The target is a methyl-accepting chemotaxis protein from Pseudomonadota, possibly a single domain of it.

Target sequence: MPNETIRVNLVNAINEMNKLLEVCNDENQKFEIRIKIRELFQRLDRVIVATLDSGTPEFAEAIESLKSLTAKAIEAKQSLDKVAETINKAAEAIGKVEKLVKNVVGVLAIL

Starting nanobody (VHH), numbered sequentially along the chain: DVQLQASGGGSVQAGGSLRLSCVASQNISIFFYVGWYRQVPGSQRERVALIMDDEIRYAGSVEGRFTISRDNAKNSIYLQMNNLKPEDSAVYYCRADNYFSYWGQGTQVTVSS

Folding the sequences together gives this model.
Amino acid sequence: MPNETIRVNLVNAINEMNKLLEVCNDENQKFEIRIKIRELFQRLDRVIVATLDSGTPEFAEAIESLKSLTAKAIEAKQSLDKVAETINKAAEAIGKVEKLVKNVVGVLAIL
Amino acid sequence: DVQLQASGGGSVQAGGSLRLSCVASQNISIFFYVGWYRQVPGSQRERVALIMDDEIRYAGSVEGRFTISRDNAKNSIYLQMNNLKPEDSAVYYCRADNYFSYWGQGTQVTVSS
């Protein structure tokens, strides 16, 4: 259940970032978006196999950051001057998810 | 846990060359992303060069002067820096990413006029 909650929010963020990539005009920003999408997918793979505790501040922060990213990506499709902020929010969300999965016995330590 | 150890920094005159090295404690072939970043005091860390899978990209300010490479047999990532300019002075950090982001401790590059 905690893993599904994070997974859904990651998938939502990835989907909106992909839609933003399709309308973005600046080649440097497009490349940054591609990097962030790849980083989000890598963290999604970690979330699928991690043992997560939904009662932690790290869990709540990750969910909040992913929802904020999703909302900003939707907004940026209509106002491309907000793409730079969306890239920054993606970096924040990736960091929050990484912090969440790094503190548990996870994929790399067991596999 | 992966540890990255950066080295090769130093002081050179403008027009000079340096080669930075970053040695990983584990096999670097598992990383989808390896790169070099730099930071001057008071500024955000900026990406200088990266390898993402087989794709190589450079910051515009260093393109044609810097070359990133990796040697999986030596667990090493390199940055060859040619025709150095004073604005290239910074602390240089290596990065590697798969499931987590791993950073080296940095190596100082100082380019004098």

Every structure and binding effect described here is a computational prediction rather than a measurement.

With E55Q+S101I in the binder, the predicted interaction is undermined. In the starting design, E55 in CDR2 lies against the target's F31 and forms a salt bridge with its R34, while S101 in CDR3 hydrogen-bonds to target R43 and, through the backbone, to E98. Glutamine gives up the charge and isoleucine the hydroxyl. The mutant cannot be placed reliably on the target, so I can't say which loss matters, and the starting design remains the parent.

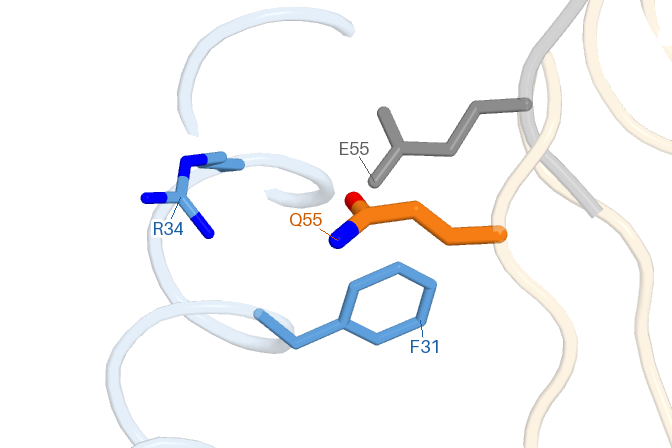
Binder substitution E55Q beside target F31 and R34, with the old side chain gray, the new one orange and target residues blue. Here and below, any dashes link polar atoms that lie close in one sampled model; a bond that most other predictions lack is treated as absent in the text.

The M52K mutant, built from the same parent, is predicted to be the weaker binder. M52 in CDR2 rests on the target's I35, and with lysine there, no dependable complex emerges. The likely trouble is that a greasy contact has been traded for a positive charge near target R34 and R38. Methionine stays.

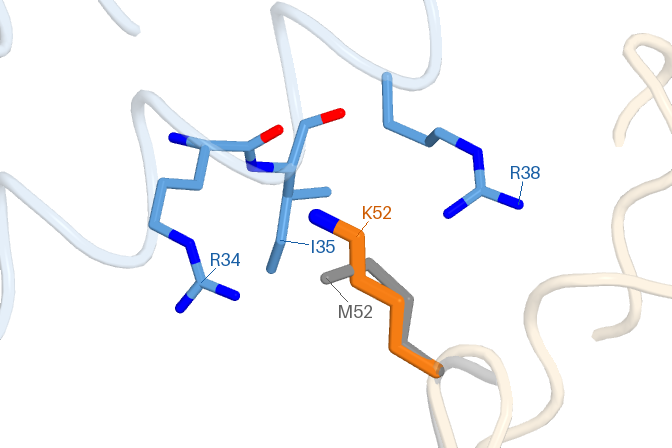
M52K, laid onto the parent's pose, with target R34, I35 and R38.

Modeled next is D53E+R57K, which appears to leave binding about where it was. Both substitutions are in CDR2 and preserve charge. E53 keeps the salt bridge that D53 makes with target R38, and K57 still leans on target F31 while avoiding the arginine's close approach to R34. Elsewhere, binder L50 gains contact with target I35, but binder R95 comes near the like-charged R43. These small changes may offset one another, and the pair is not kept.

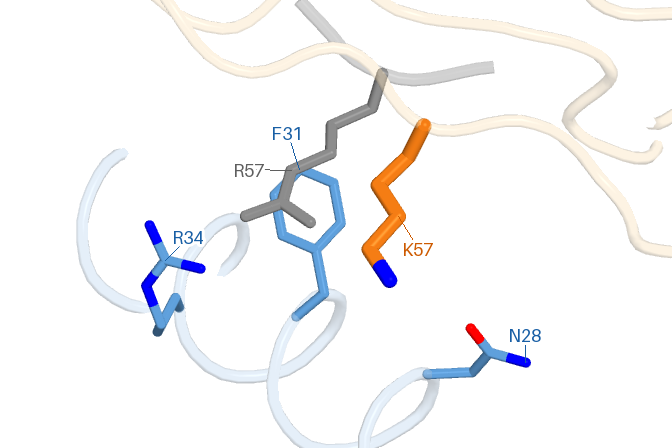
R57K with target N28, F31 and R34.

For R57K+D97N, the short version is worse predicted binding. The binder's D97, in CDR3, sits close to the target's like-charged E39 but also forms a salt bridge with R43. Asparagine would remove both the repulsion and the attraction, and the model no longer settles on a pose. Since K57 is tolerated alongside E53, I suspect the lost bridge, though neither substitution is tested alone. The parent stands.

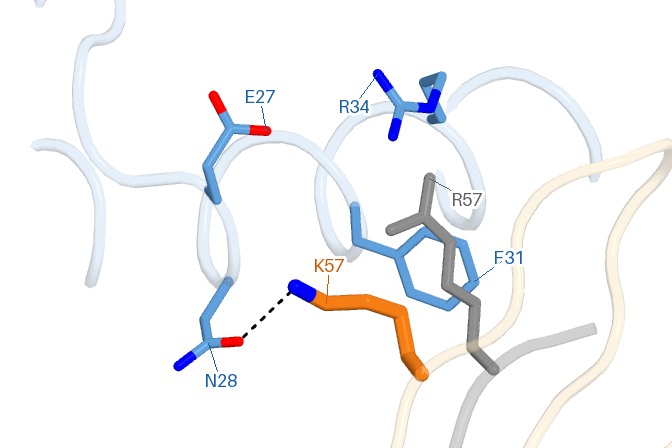
R57K with target E27, N28, F31 and R34.

E55N+Y99V in the binder weakens predicted binding. Asparagine shortens and neutralizes the side chain that reaches target F31 and R34, while valine removes the CDR3 aromatic ring that lies along target R46. Either could cost useful surface, but the mutant's placement is too uncertain to separate them. Both are dropped.

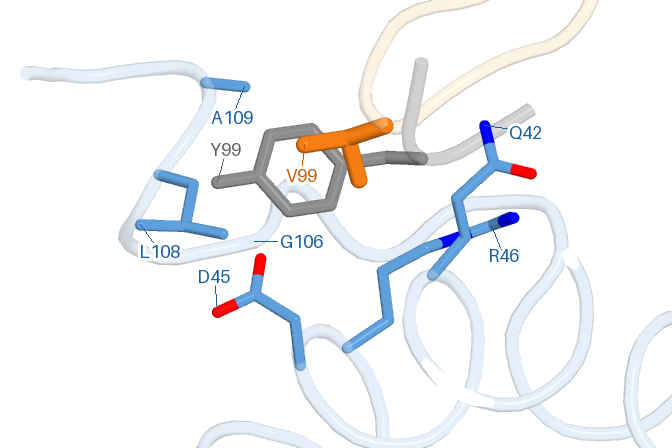
Y99V with target Q42, D45, R46 and L108.

With D97S+Y99R, the modeled interaction suffers, and the parent is retained. Serine cannot reproduce D97's salt bridge to target R43, and arginine puts a positive charge where tyrosine meets target R46. No convincing pose is found. Together the substitutions make CDR3 more positive opposite a pair of arginines, which is a plausible explanation.

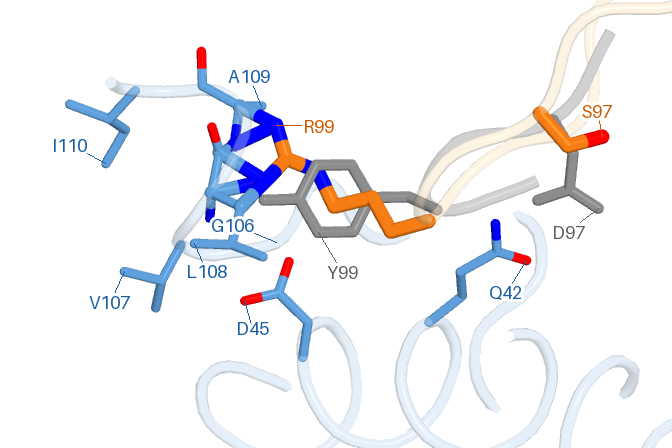
Y99R and D97S with target Q42, D45, V107 and I110.

Built on that parent, D97N+F100W comes out as the weaker binder in the prediction. The binder's F100, in CDR3, nestles among target R46, E98, V101 and K102. Tryptophan asks for more room there just as asparagine removes the charge that pairs with R43, and the docking becomes unreliable. The mutant is discarded. Every mutant lacking D97 has fared worse, though always with a second substitution present.

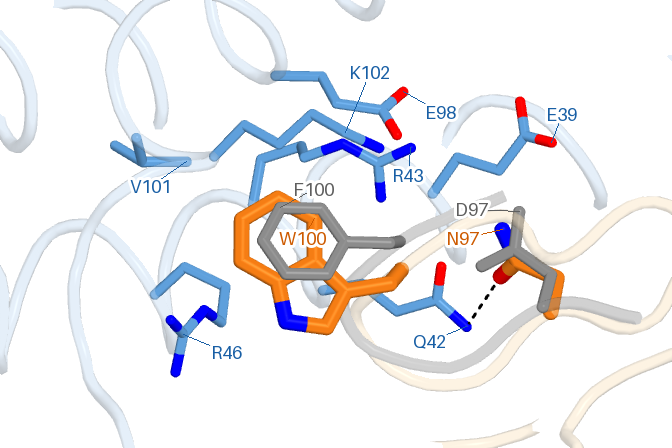
F100W and D97N with target E39, R43, R46, E98, V101 and K102.

E55I is modeled on its own, and it appears to enhance binding. Isoleucine gives up the salt bridge to target R34 and keeps the contact with F31. I infer that a nonpolar partner for that ring is worth more than the ion pair. The earlier glutamine and asparagine also lose the bridge, but offer no such compensation. This mutant becomes the parent.

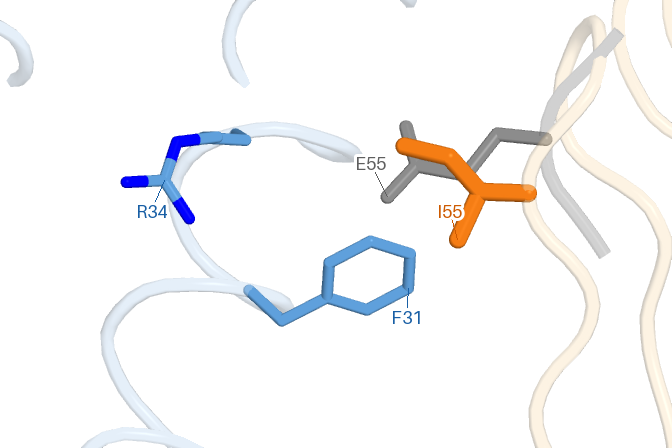
E55I with target F31 and R34.

The prediction for F100Y is much worse binding. In the new parent, F100 sits against target E98, V101 and K102, and adding a single hydroxyl leaves the model without a trustworthy complex. Perhaps the tip of the ring has no spare room, or no partner for a polar group. Phenylalanine is retained.

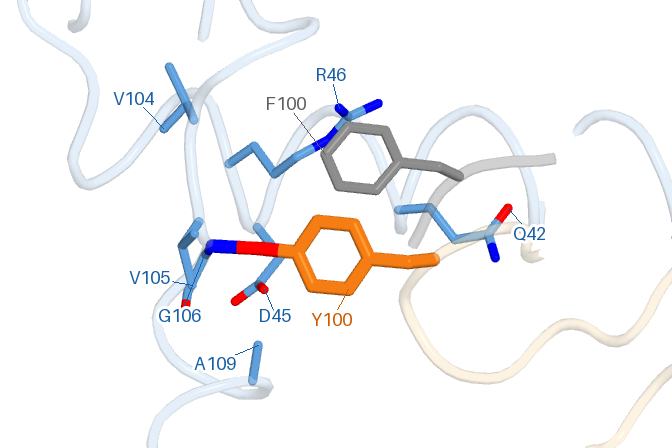
F100Y with target Q42, D45, R46 and V105.

R57I+N98R in the binder lowers the expected affinity. In the parent, R57 lies against target F31, and N98 in CDR3 only grazes target Q42. The mutant has a short, branched side chain at the first position and a long cationic one at the second. Its pose is uncertain, so the contacts cannot tell us which is responsible, and the pair is set aside.

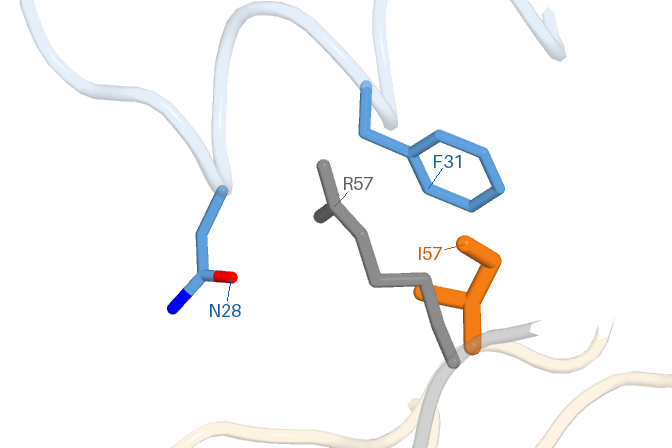
R57I with target N28 and F31.

With F32L, the predicted interaction is badly undermined. The binder's F32, in CDR1, lies across target R38 and Q42, whose long side chains suit a flat aromatic face. Leucine is hydrophobic too, yet it yields no reliable pose, which suggests that the size and shape of the ring matter. F32 stays.

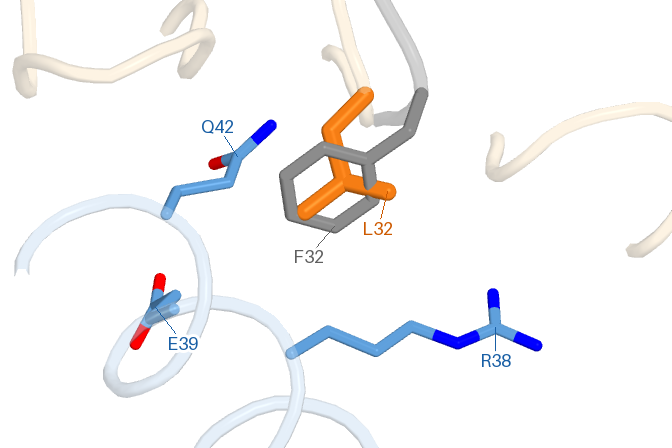
F32L with target R38, E39 and Q42.

The S29N+M52F mutant is predicted to be a far stronger binder than its parent. Position 29, in CDR1, makes no persistent target contact as either serine or asparagine. At position 52, methionine touches target F31 and I35, whereas phenylalanine also reaches R34 and R38. The ring seems to cover the hydrophobic patch and the flanks of the arginines together, in a spot where lysine does poorly. That makes F52 the likelier source of the gain, although it is not tested alone. Both substitutions pass into the new parent.

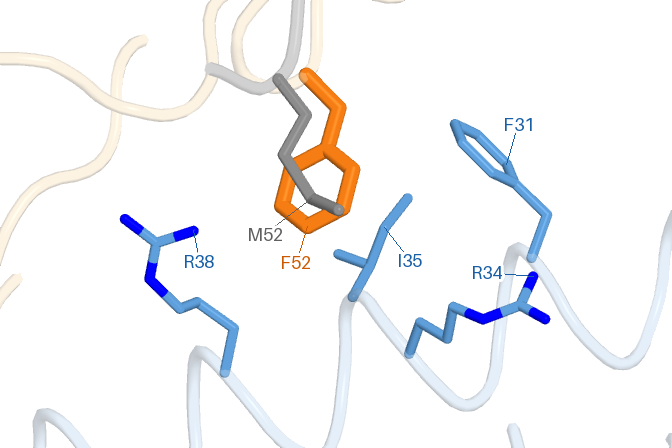
M52F with target F31, R34, I35 and R38.

Here the model is given Y33R, which appears to impair predicted binding severely. The binder's Y33, in CDR1, rests on target I35, and the arginine mutant has no well-defined position on the target. As with M52K, a charged residue replaces a partner of I35, so I take that isoleucine to prefer nonpolar cover. Tyrosine is kept.

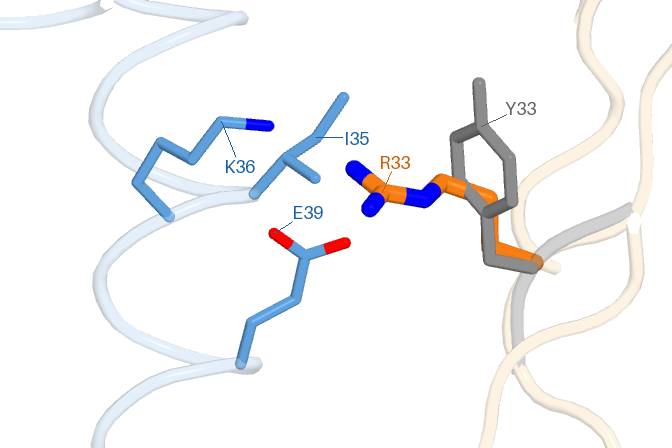
Y33R, laid onto the parent's pose, with target I35, K36 and E39.

D53E+N98R, in short, is predicted to bind better. E53 preserves the salt bridge to target R38, and R98 hydrogen-bonds to target Q42, as N98 does in this parent. The longer side chains may reach their partners more comfortably, but the contacts themselves do not explain the gain. Each substitution has appeared before, with another companion and on another parent, in a mutant that brought no improvement, so context seems to matter. Both are carried forward.

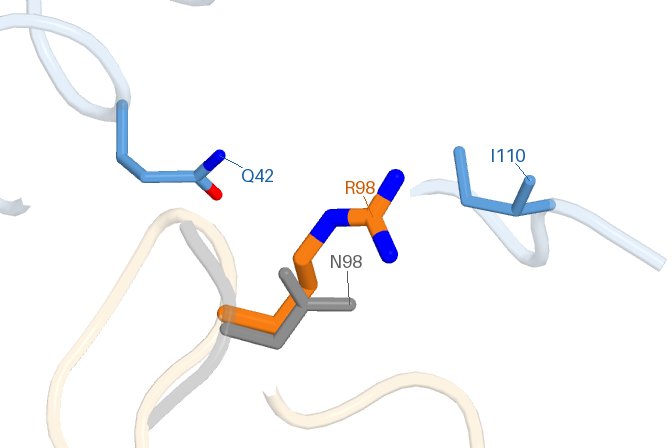
N98R with target Q42 and I110.

I28V in the binder leaves predicted binding essentially as it is. This CDR1 position has no lasting contact with the target before or after, so trimming a methyl group presumably changes little at the interface. The parent keeps its isoleucine.

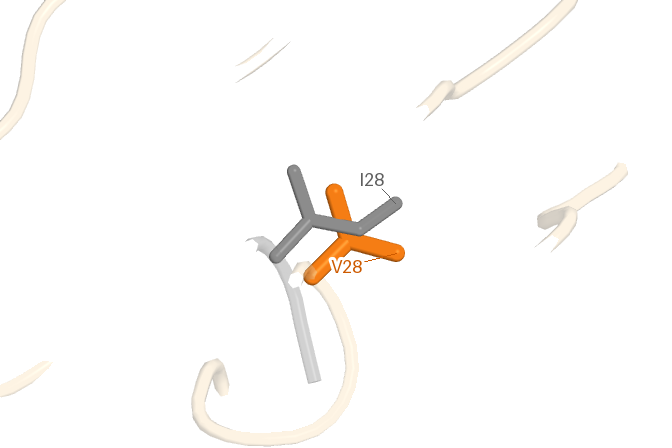
I28V, with no target residue close enough to be drawn.

With R57L+Y102M, the computed interaction weakens sharply. R57 lies against target F31, while binder Y102 in CDR3 has no consistent target contact, and the mutant cannot be docked with any certainty. Leucine and isoleucine at 57 have now both appeared in poorer mutants, whereas lysine can be tolerated, hinting at a preference for a long, basic side chain. Y102 might equally be supporting its own loop. Neither substitution is kept.

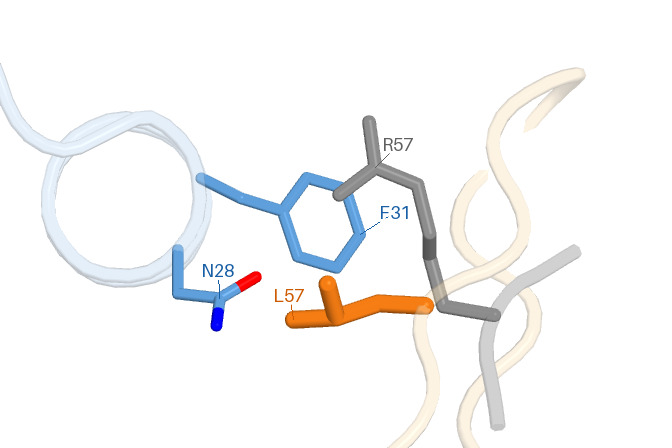
R57L with target N28 and F31.

Made from the same parent, Y99S+S101H is expected to be the weaker binder. By now Y99 lies against target Q42, D45, R46 and I110, with backbone hydrogen bonds to Q42 and R43. Serine retains only the R46 contact and the bond to R43. H101 keeps the backbone bond to target E98 and adds hydrogen bonds to E39 and R43. Binder R98 also gains a backbone bond to R43, but D97 loses its salt bridge there. The new hydrogen bonds apparently cannot repay the lost ring and ion pair, and the parent stands.

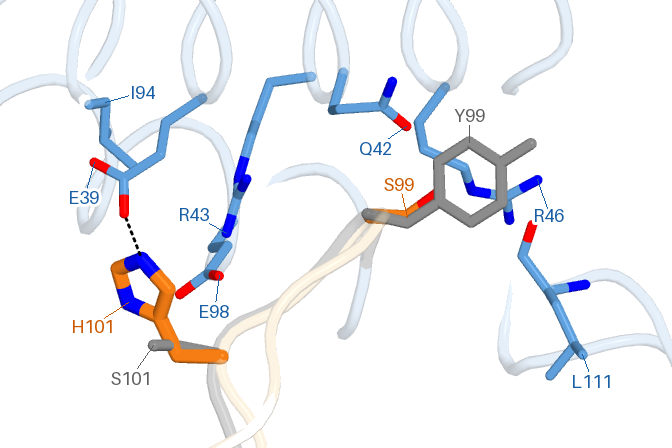
Y99S and S101H with target E39, Q42, R43, R46 and E98.

When F32E+F100W is modeled, binding appears to be greatly impaired. E32 forms a salt bridge with target R38 but gives up the ring's contacts across R38, E39 and Q42. W100 still meets target E98, V101 and K102, while exchanging R46 and V107 for L108. Binder Y99 loses its backbone bond to Q42 and its contact with D45, and binder R57 picks up a hydrogen bond to target N28. I read this as a disturbed fit that the new polar contacts cannot rescue, though the blame cannot be divided. The mutant is rejected.

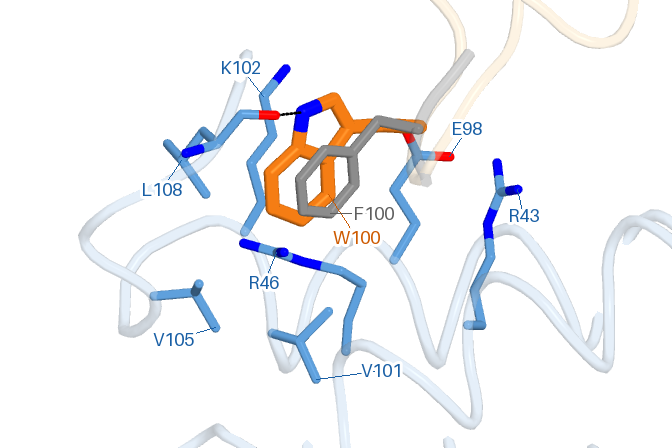
F100W with target R43, R46, E98, V101, K102 and L108.

The computed outlook for F52L+Y99E is far worse binding. Leucine offers less surface than the ring spanning target F31, R34, I35 and R38. Glutamate replaces the tyrosine lying along Q42, D45, R46 and I110, and would bring a negative charge near D45. No credible pose remains, probably because aromatic contacts are lost at both ends of the site. The parent is unchanged.

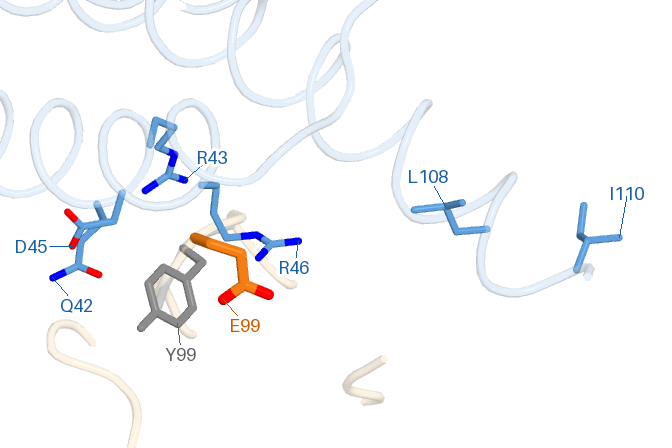
Y99E with target Q42, R43, D45, R46 and I110.

The best design overall is therefore S29N+M52F+D53E+E55I+N98R, which has a confidently modeled interface and is predicted to bind far better than the starting nanobody.

Final sequence: DVQLQASGGGSVQAGGSLRLSCVASQNINIFFYVGWYRQVPGSQRERVALIFEDIIRYAGSVEGRFTISRDNAKNSIYLQMNNLKPEDSAVYYCRADRYFSYWGQGTQVTVSS

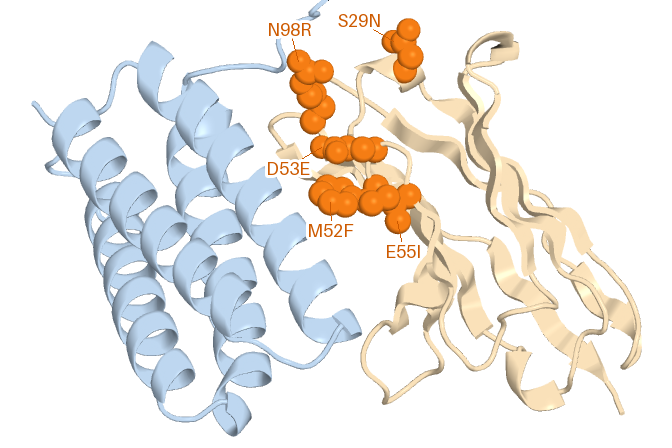
The final complex, with the target pale blue, the binder pale orange and the side chains that differ from the start shown as orange spheres.

What the predictions favor against this target is broad nonpolar cover of a largely helical, highly charged surface. Around the target's F31 and I35, they favor a phenylalanine at binder position 52 and an isoleucine at 55, supported by Y33, L50 and the long side chain of R57. Further along, binder F32 covers target R38, E39 and Q42, and Y99 spans Q42, D45, R46 and I110. Binder F100 fits among target R46, E98, V101, K102 and V107, where phenylalanine is preferred to tyrosine and, less certainly, to tryptophan.

Matched charges accompany those rings in the favored design: binder R47 with target E32, E53 with R38, R95 with E39, and D97 with R43. Binder R98 adds a hydrogen bond to Q42, and the backbone at 99 and 101 ties CDR3 to target Q42, R43 and E98. R47, L50 and R95 are never varied, so their importance is inferred from contacts alone.

The predictions argue against positive charges facing the target's I35 and against shrinking or charging the interface aromatics. More tentatively, they disfavor neutralizing binder D97 or putting a branched hydrophobic residue at 57. Extra polar contacts do not make up for a lost ring in these models, whereas the salt bridge to target R34 can profitably be exchanged for a nonpolar side chain against F31.